Designing an antibody Fv against ribosomal protein L25

The surface this antibody covers on ribosomal protein L25 (general stress protein Ctc) from Dethiosulfovibrionaceae consists of several beta strands, the loops beside them and the start of a helix. All structures and outcomes here are computed predictions, untested by experiment.

Target sequence: MSENVKIILEARNETGKEVCGRLRRQGCLPVVVYGPGMKEPLLAKTDAKAAEAYLVGDFKSCQYDVTLPCGTVKTCSIKSAAKNHGTDQLLHIDFYCAE

Starting Fv: VH: EVQLVQSGAEVKKPGSSVKVSCKASGGTFDIYILSWVRQAPGQGLEWMGGILSGFGITNYAQKFQGRVTITADESTSTAYMELSSLRSEDTAVYYCARRDLGGPGPITSWGQGTLVTVSS VL: NFMLTQPHSVSESPGKTVTISCTRSSGNIGDYNVYWYQQRPGSAPTTVIYRDDKRPSGVPDRFSGSIDSSSNSASLTISGLKTEDEADYYCQSSEGDGLYLVFGGGTKLTVL

Co-folded model of the target and the binder:
């Protein structure tokens, strides 16, 4: 009950056109992290296969221990997870961290 | 830097609605926050609400909750703000302001503004 | 909800330095990024400071921003003041989920 799923986010320094498409081809999933505990919304990335594992069941009602690129761990929920309906491929995830 | 071009000035009657558009061109970012900010004559800047790109997540200032709808069409790079039940005090210049979250930093770009005049 | 309070007006002579304050009424000024915008009459605002103290390309280095946690305020400092700096200046911060924005009331800078 008290043990949350652990998720590790990596820094996203890639910029310019088609960055999200390139990240997905490399096996990464684009991520946005936001909420009152954030100085501003944060762009990050995570392993796409790992992301599929934690999007099981009623994942929007779960809490996650999210390790940010700076190393800080925050308790967050998944606010939404977007998919391509034609391919069922994950497009991005946004985490909300209420601190 | 992203360029933002807004739709032209409008004259509206009280009780009607207005829909202002904001089209982006130039640099491309996949995640951004687009806000609508208005300025009544001789007054300061007032945040109305905003949208997080691609997710459809919207936040509205409590003053405008129930009267404002903010949408985005990513295929045309255009955001919209619709304000309903217009009153004379809604006369203002309406700006879109976009903050890209990728790239070198979240610098805010502003549209040229759209004058909406509500007159009885 | 919180407010950002700015002086209504400030004035100073060309070549001098002016500081415009922006005080946050509740919560910590350092918990969210502060932006500063310049607006000349009849024009849209433009960004002169982002992320507390950073300048966009093309903004002169005589513009600087700072945060003072002890007074819960941000400041915009303009050194080497020029007549072209005469404008309205707004600070902006956030609350809640970081997507909810608040603007200061604005400061009219007059260069005498």
């Amino acid at each position: 009950m008290s043990e949350n799923v652990k998720i590790i986010l990596e820094a996203r320094n890639e910029t310019g056109k088609e960055v999200c498409g390139r990240l997905r081809r490399q096996g990464c999933l684009p991520v946005v992290v936001y909420g009152p505990g954030m100085k501003e919304p944060l762009l990050a990335k995570t392993d796409a296969k790992a992301a599929e594992a934690y999007l099981v069941g009623d994942f929007k009602s779960c809490q996650y221990d999210v390790t940010l690129p700076c190393g800080t761990v925050k308790t967050c929920s998944i606010k939404s997870a977007a998919k391509n309906h034609g391919t069922d491929q994950l497009l991005h995830i946004d985490f909300y961290c209420a601190e | 830097e992203v360029q933002l071009v807004q739709s032209g000035a409008e004259v509206k009657k009280p009780g009607s609605s207005v829909k202002v558009s904001c089209k982006a061109s130039g640099g491309t970012f996949d995640i951004y926050i687009l806000s609508w900010v208005r300025q009544a004559p001789g007054q300061g800047l007032e945040w109305m609400g905003g949208i997080l790109s691609g997710f459809g997540i919207t936040n509205y200032a409590q003053k405008f909750q129930g009267r404002v709808t903010i949408t985005a069409d990513e295929s045309t790079s255009t955001a919209y703000m619709e304000l309903s039940s217009l009153r004379s005090e809604d006369t203002a210049v309406y700006y879109c302001a976009r903050r890209d979250l990728g790239g070198p930093g979240p610098i805010t770009s502003w549209g040229q503004g759209t004058l909406v005049t509500v007159s009885s | 909800n919180f407010m950002l309070t700015q002086p209504h007006s400030v004035s100073e002579s060309p070549g001098k330095t002016v500081t415009i304050s922006c005080t946050r009424s509740s919560g910590n000024i350092g918990d969210y990024n502060v932006y500063w915008y310049q607006q000349r009459p009849g024009s849209a605002p433009t960004t002169v400071i982002y992320r507390d103290d950073k300048r966009p390309s093309g903004v002169p280095d005589r513009f600087s921003g700072s945060i003072d946690s002890s007074s819960n305020s941000a400041s915009l400092t303009i050194s080497g003041l020029k007549t072209e700096d005469e404008a309205d200046y707004y600070c902006q911060s956030s609350e809640g989920d970081g997507l909810y924005l608040v603007f200061g009331g604005g400061t009219k800078l007059t260069v005498l």

Numbering runs sequentially along each chain and follows no antibody scheme. Binder residues are marked VH or VL, and all others belong to the target. Each variant is built on the baseline, meaning the best design so far. At first that is the starting Fv, which has no reliable placement on the target.

The first variant puts phenylalanine in place of VH Ile57 in CDR-H2, and predicted engagement falls relative to the baseline. A branched aliphatic side chain becomes a larger, flat ring, but neither design has a trustworthy pose, so contacts cannot explain the drop. The change is discarded.

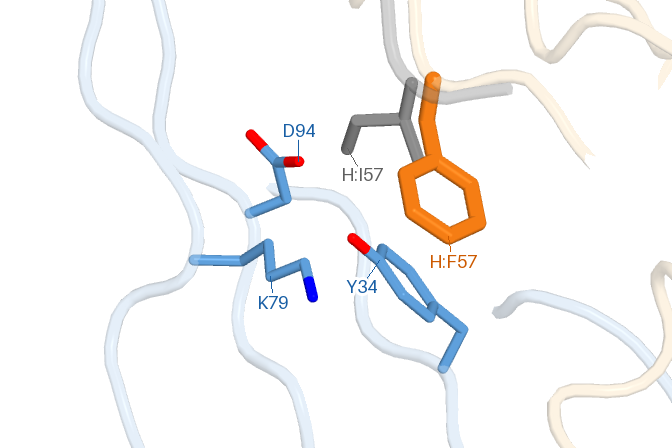
Phenylalanine in place of VH Ile57, with the old side chain gray, the new one orange, and target Tyr34, Lys79 and Asp94 blue. Only one of the repeated predictions is pictured each time, with dashes for its possible hydrogen bonds; the description keeps to bonds found in a majority of the models.

With glutamate in place of VH Leu52 and methionine in place of VH Ile57, modelled affinity stands below the baseline's. The pair adds charge and flexibility to CDR-H2. The pose remains uncertain and neither change can be blamed individually, so the starting Fv stays.

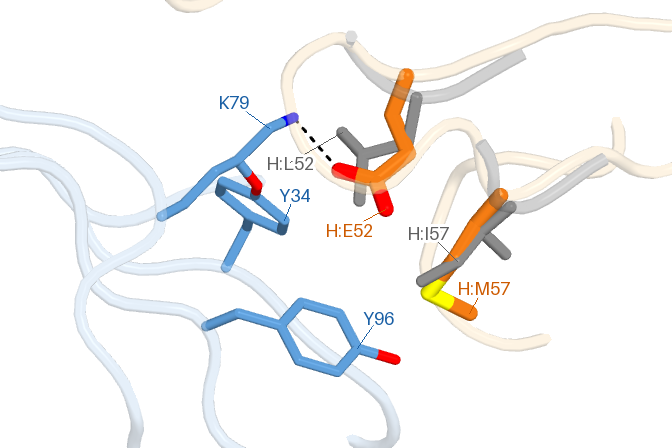
Glutamate at VH 52 and methionine at VH 57, with target Tyr34, Lys79 and Tyr96 and the old binder laid onto the new pose.

With glutamate in place of VH Phe55, the binder is expected to bind about as tightly as the baseline. This CDR-H2 glutamate rests against Ala82, whose methyl group offers no partner for a charge. The change is not kept.

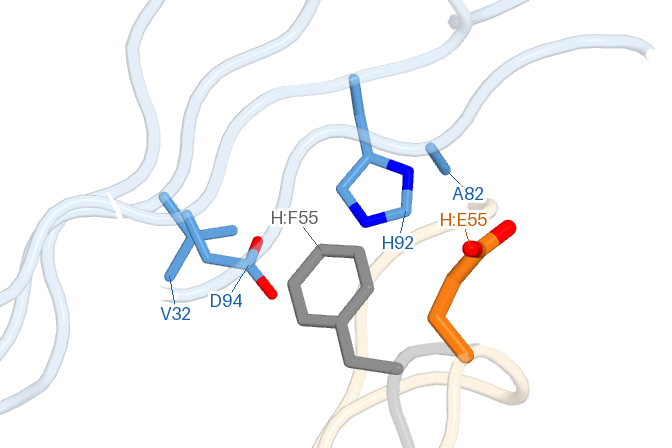
Glutamate in place of VH Phe55, with target Val32, Ala82, His92 and Asp94.

Aspartate in place of VH Phe29, in CDR-H1, greatly improves predicted engagement. Where there was no dependable pose, the aspartate now hydrogen bonds to the backbone of Gly16 in a target loop. A carboxylate can accept a bond from a backbone amide in a way phenylalanine cannot, which plausibly helps locate the Fv. This variant becomes the baseline.

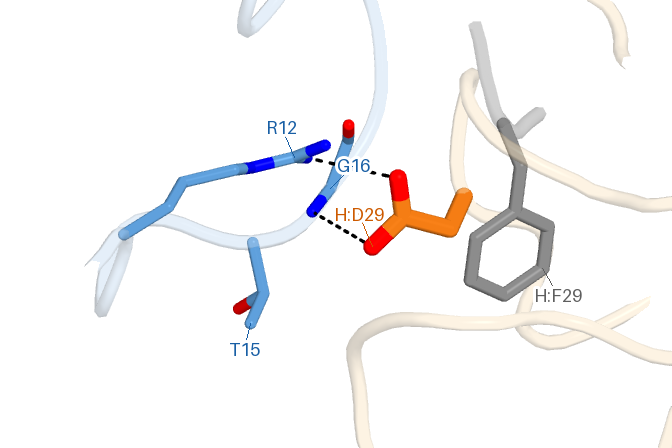
Aspartate in place of VH Phe29, with target Arg12, Thr15 and Gly16.

After proline in place of VH Gly103 and arginine in place of VL Asp52, computed affinity is lower than the baseline's. The CDR-H3 position only grazes Thr15 with either residue. In CDR-L2, however, a salt bridge to Lys39 gives way to a positive charge beside that lysine. Repulsion is a likely cause, although proline may also constrain its own loop. Both changes are dropped.

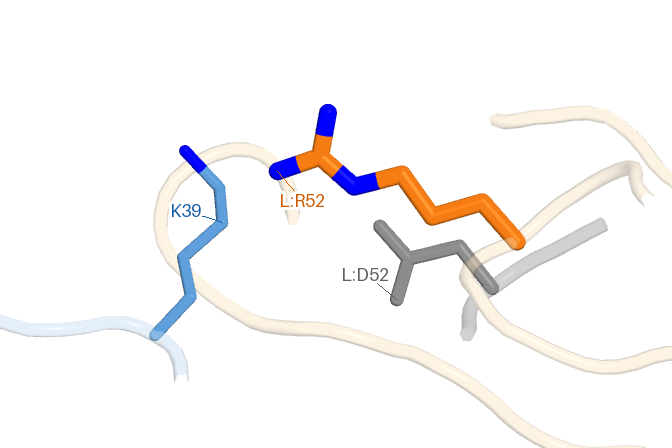
Arginine in place of VL Asp52, with target Lys39.

With serine in place of VH Thr28 and tryptophan in place of VH Ile31, the binder is expected to bind much more tightly. Both are in CDR-H1. The threonine only brushes Gly16 and Lys17, whereas the serine sits against Lys17. The isoleucine touches Arg12, Cys20 and Leu43, whereas the tryptophan spreads over the strand residues Pro30, Val31, Val32, Leu43, His92 and Asp94, and hydrogen bonds to Asp94. A broad indole ring seems well suited to this largely nonpolar patch.

The pose shifts too. VH Asp29 trades its Gly16 bond for a backbone-to-backbone bond with Lys17, contact with Glu18 and a bond to the Val19 backbone, while VH Asp30 lets go of Lys17 and the Glu18 backbone. The gain belongs to the pair and this rearrangement together, and both changes enter the baseline.

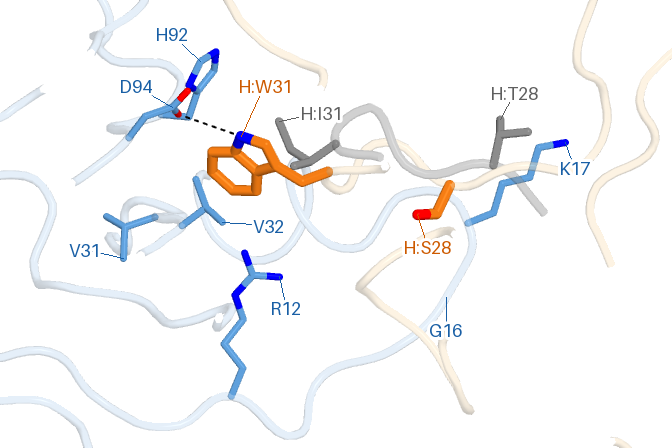
Serine at VH 28 and tryptophan at VH 31, with target Arg12, Gly16, Lys17, Val31, Val32, His92 and Asp94 and the old binder laid onto the new pose.

Leucine in place of VH Phe55, together with isoleucine in place of VL Asp31, sharply reduces predicted engagement. The phenylalanine lies on Ser80 and Ala82, but the leucine lies on Asp94, and VH Trp31 loses both its packing and its hydrogen bond there. The CDR-L1 position stays marginal, near Lys39, while VL Asn33 loses its backbone bond to that lysine. New contacts elsewhere with Leu43 and Pro41 do not compensate. Leucine may be crowding the tryptophan, though the paired change leaves that open. Neither is kept.

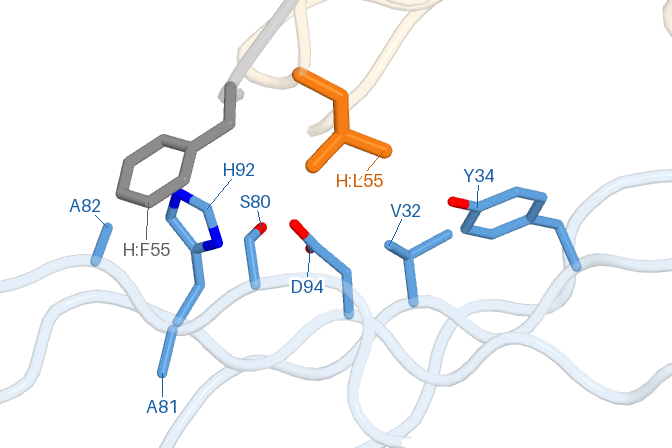
Leucine in place of VH Phe55, with target residues including Ser80, Ala82, His92 and Asp94.

With tryptophan in place of VH Leu52 and isoleucine in place of VL Gly96, modelled affinity falls far below the baseline's. The tryptophan keeps the leucine's contact with Tyr34 and also reaches Pro41, but VH Ile33 loses Pro41 and VH Ile57 loses Tyr34. VH Phe55 meets Asp94, and VH Trp31 loses its bond there. In CDR-L3, the glycine skims Gly35 and Pro36, while the isoleucine finds no lasting contact. The big ring may be displacing its neighbours, but either change could be costly, and the baseline stands.

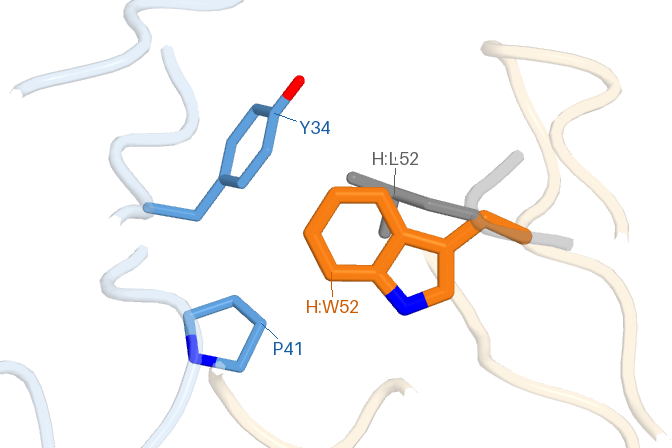
Tryptophan in place of VH Leu52, with target Tyr34 and Pro41.

With valine in place of VH Gly102, in CDR-H3, the binder is expected to bind less tightly. The glycine hardly reaches Leu43, and the valine gains packing against Thr15 and Val19. Meanwhile VH Trp31 loses its packing on Asp94, and VL Asn33 its backbone bond to Lys39. The added bulk seems to disturb the fit elsewhere, so glycine stays.

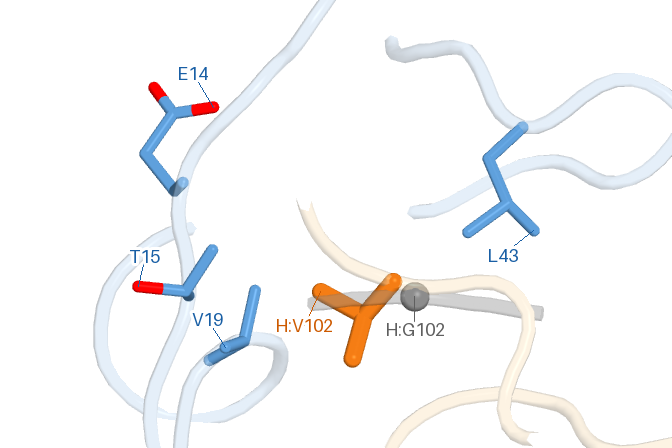
Valine in place of VH Gly102, with target Glu14, Thr15, Val19 and Leu43.

Phenylalanine in place of VH Asp29, a return to the starting residue, greatly reduces predicted engagement. In the baseline, the aspartate pairs backbones with Lys17, lies against Glu18 and Cys20, and hydrogen bonds to the backbone of Val19, Cys20 and Gly21. Those last residues begin a helix, where exposed amides favor a negative side chain, so the aspartate probably acts as a helix cap. Phenylalanine cannot do that, and the pose becomes uncertain. Aspartate stays.

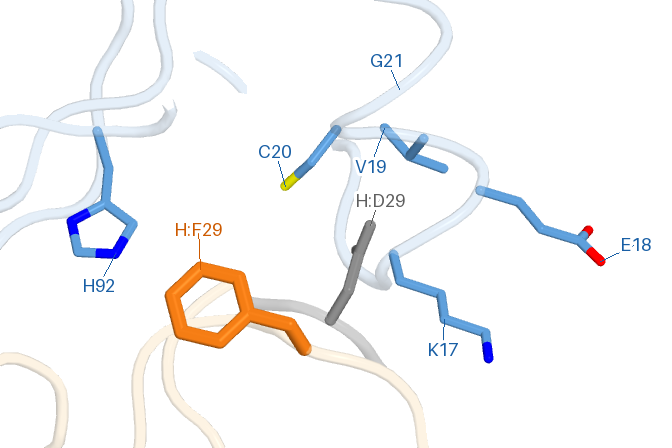
Phenylalanine in place of VH Asp29, with target Lys17 through Gly21 and His92.

After tryptophan in place of VL Asp52, computed affinity stands below the baseline's. The ring leans on Lys39, but the salt bridge is gone. VL Asn33 also loses its hold on Lys39 and VH Trp31 its bond to Asp94, although VL Leu99 gains Pro41. Taken with the arginine variant, this suggests that Lys39 prefers an acidic partner. The change is discarded.

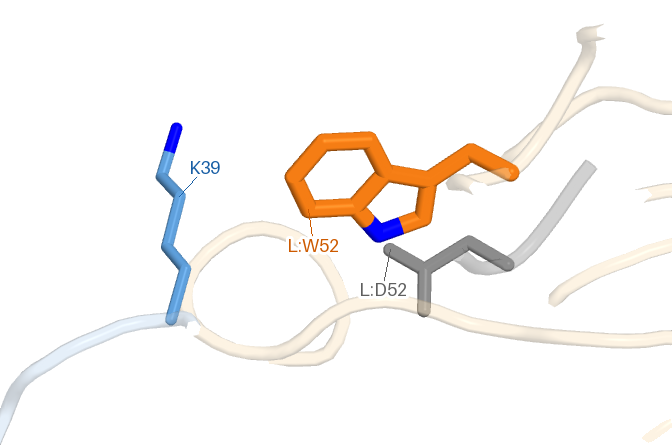
Tryptophan in place of VL Asp52, with target Lys39.

With alanine in place of VH Asp29 and serine in place of VL Gly30, the binder is expected to bind far less tightly. No reliable pose remains. The CDR-L1 glycine only grazes Lys39, so removal of the carboxylate at the helix is the likelier cause, though it is not isolated here. On that reading, being small is not enough at VH 29. Neither change is carried forward.

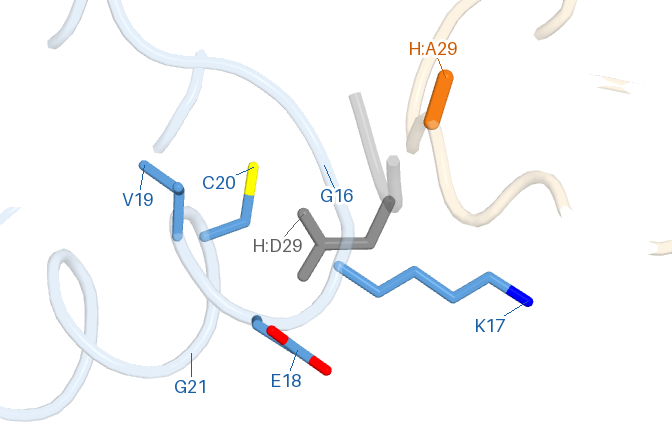
Alanine in place of VH Asp29, with target Gly16 through Gly21.

Phenylalanine in place of VH Asp30 cuts predicted engagement severely. This CDR-H1 aspartate forms a salt bridge with Arg12 and rests on Val19 and Cys20, and with phenylalanine the Fv cannot be placed with confidence. Lost charge pairing, excess bulk beside the helix, or both could be responsible. The baseline is unchanged.

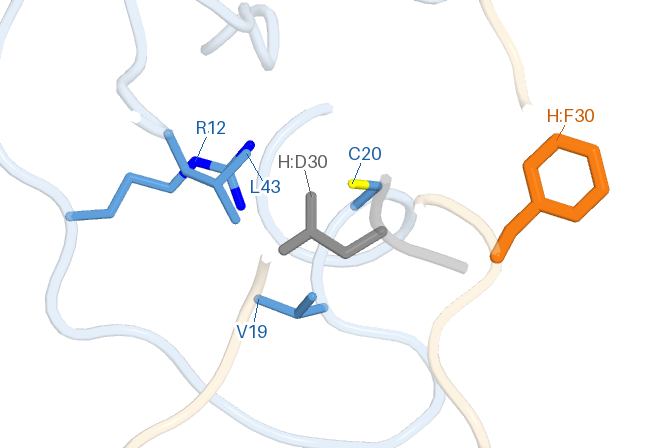
Phenylalanine in place of VH Asp30, laid onto the earlier design's pose, with target Arg12, Val19, Cys20 and Leu43.

With leucine in place of VH Gly54, modelled affinity rises above the baseline's. The CDR-H2 glycine scarcely reaches His92, while the leucine packs against it, probably filling open space over the strand. VH Trp31 loses its hydrogen bond to Asp94 here too, so that bond appears dispensable and is unlikely by itself to explain the earlier drops. The leucine joins the baseline.

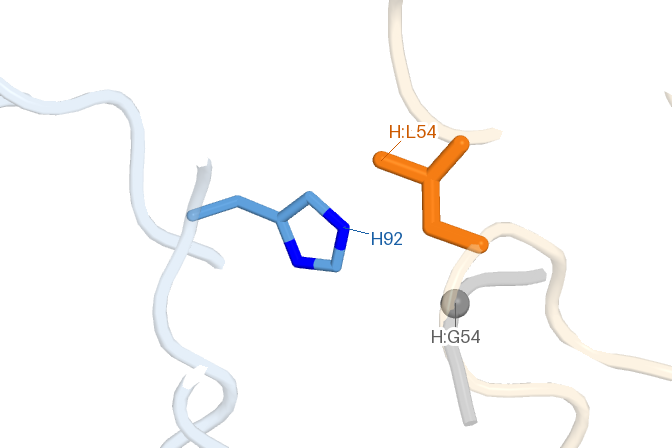
Leucine in place of VH Gly54, with target His92.

With phenylalanine in place of VH Asp29 on this updated baseline, the binder is expected to bind much less tightly. The bonds to Lys17 and the helix give way to a glancing touch on Gly16. VH Ser28 loses Lys17, and VH Asp30 loses Val19 and Cys20. VH Phe55 gains Val32 and His92, but extra packing on the strands apparently cannot replace the cap. Aspartate is retained.

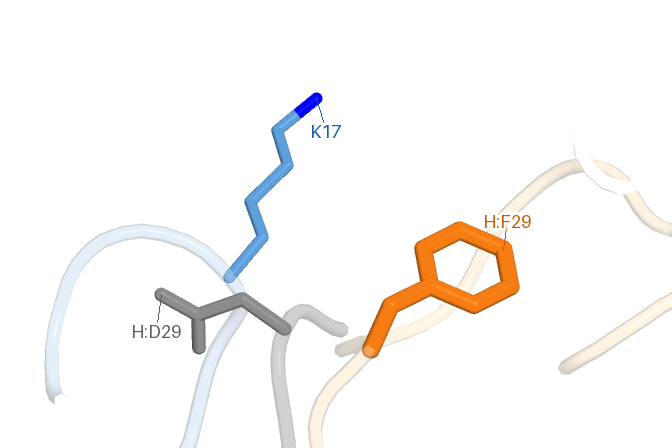
Phenylalanine in place of VH Asp29, with target Lys17 and the old binder laid onto the new pose.

Valine in place of VL Tyr32, with tyrosine in place of VL Asn33, leaves predicted engagement comparable to the baseline's. In CDR-L1, position 32 only skims the loop around Met38 and Lys39 either way. Position 33 keeps its contact with Lys39 and exchanges a hydrogen bond to Glu40 for packing. Elsewhere, the VL Gly30 backbone bonds to Lys39, VL Leu99 gains Pro41, and VL Asp97 trades Tyr34 for a bond to the Gly35 backbone. These exchanges seem to cancel, and the pair is not adopted.

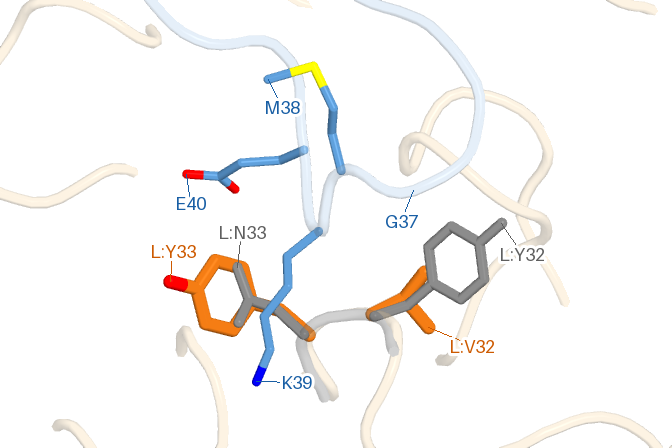
Valine at VL 32 and tyrosine at VL 33, with target Gly37, Met38, Lys39 and Glu40.

After arginine in place of VL Gly30, computed affinity is about level with the baseline's. Both residues make only slight contact with Lys39, so the long, charged side chain probably points into solvent. Glycine stays.

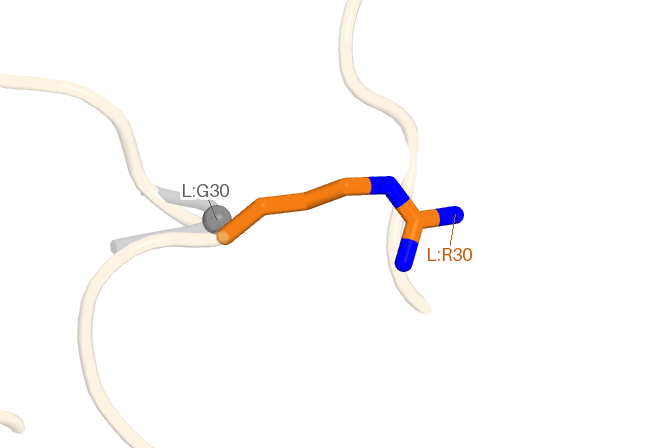
Arginine in place of VL Gly30, with no target residue near enough to draw.

The best design overall therefore has serine in place of VH Thr28, aspartate in place of VH Phe29, tryptophan in place of VH Ile31 and leucine in place of VH Gly54. It is predicted to bind far better than the starting Fv, with a confidently modelled interface.

Final Fv: VH: EVQLVQSGAEVKKPGSSVKVSCKASGGSDDWYILSWVRQAPGQGLEWMGGILSLFGITNYAQKFQGRVTITADESTSTAYMELSSLRSEDTAVYYCARRDLGGPGPITSWGQGTLVTVSS VL: NFMLTQPHSVSESPGKTVTISCTRSSGNIGDYNVYWYQQRPGSAPTTVIYRDDKRPSGVPDRFSGSIDSSSNSASLTISGLKTEDEADYYCQSSEGDGLYLVFGGGTKLTVL

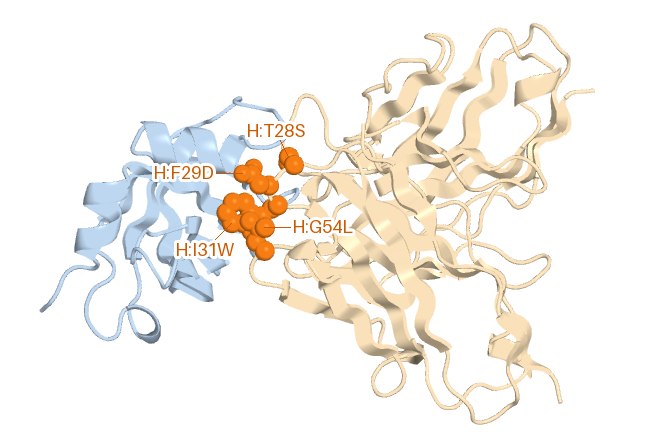
The final complex, with the target pale blue, the binder pale orange and the side chains that differ from the start as orange spheres.

The predictions favor an interface anchored by CDR-H1. The best supported feature is aspartate at VH 29, facing the helix backbone from Val19 to Gly21, followed by aspartate at VH 30 against Arg12. Small, polar serine at VH 28 and a broad tryptophan at VH 31 are favored as a pair, covering Lys17 and the strand patch around Val32 and Leu43. An aliphatic side chain at VH 54 adds packing on His92, and an acid at VL 52 suits Lys39.

Around these, the model places the hydrophobic VH Leu52, VH Ile57 and VL Leu99 on Tyr34, VH Phe55 on Lys79 and Ser80, and VH Ile33 and VH Leu101 on Pro41, while VL Tyr35 and VL Arg51 make polar contacts with Glu40. Their individual contributions are less certain, and VL 30, 32 and 33 tolerate some change without predicted gain. The predictions argue against removing the aspartates at VH 29, VH 30 or VL 52, and against adding bulk at VH 102, or possibly VH 52, where new packing comes at the expense of existing contacts.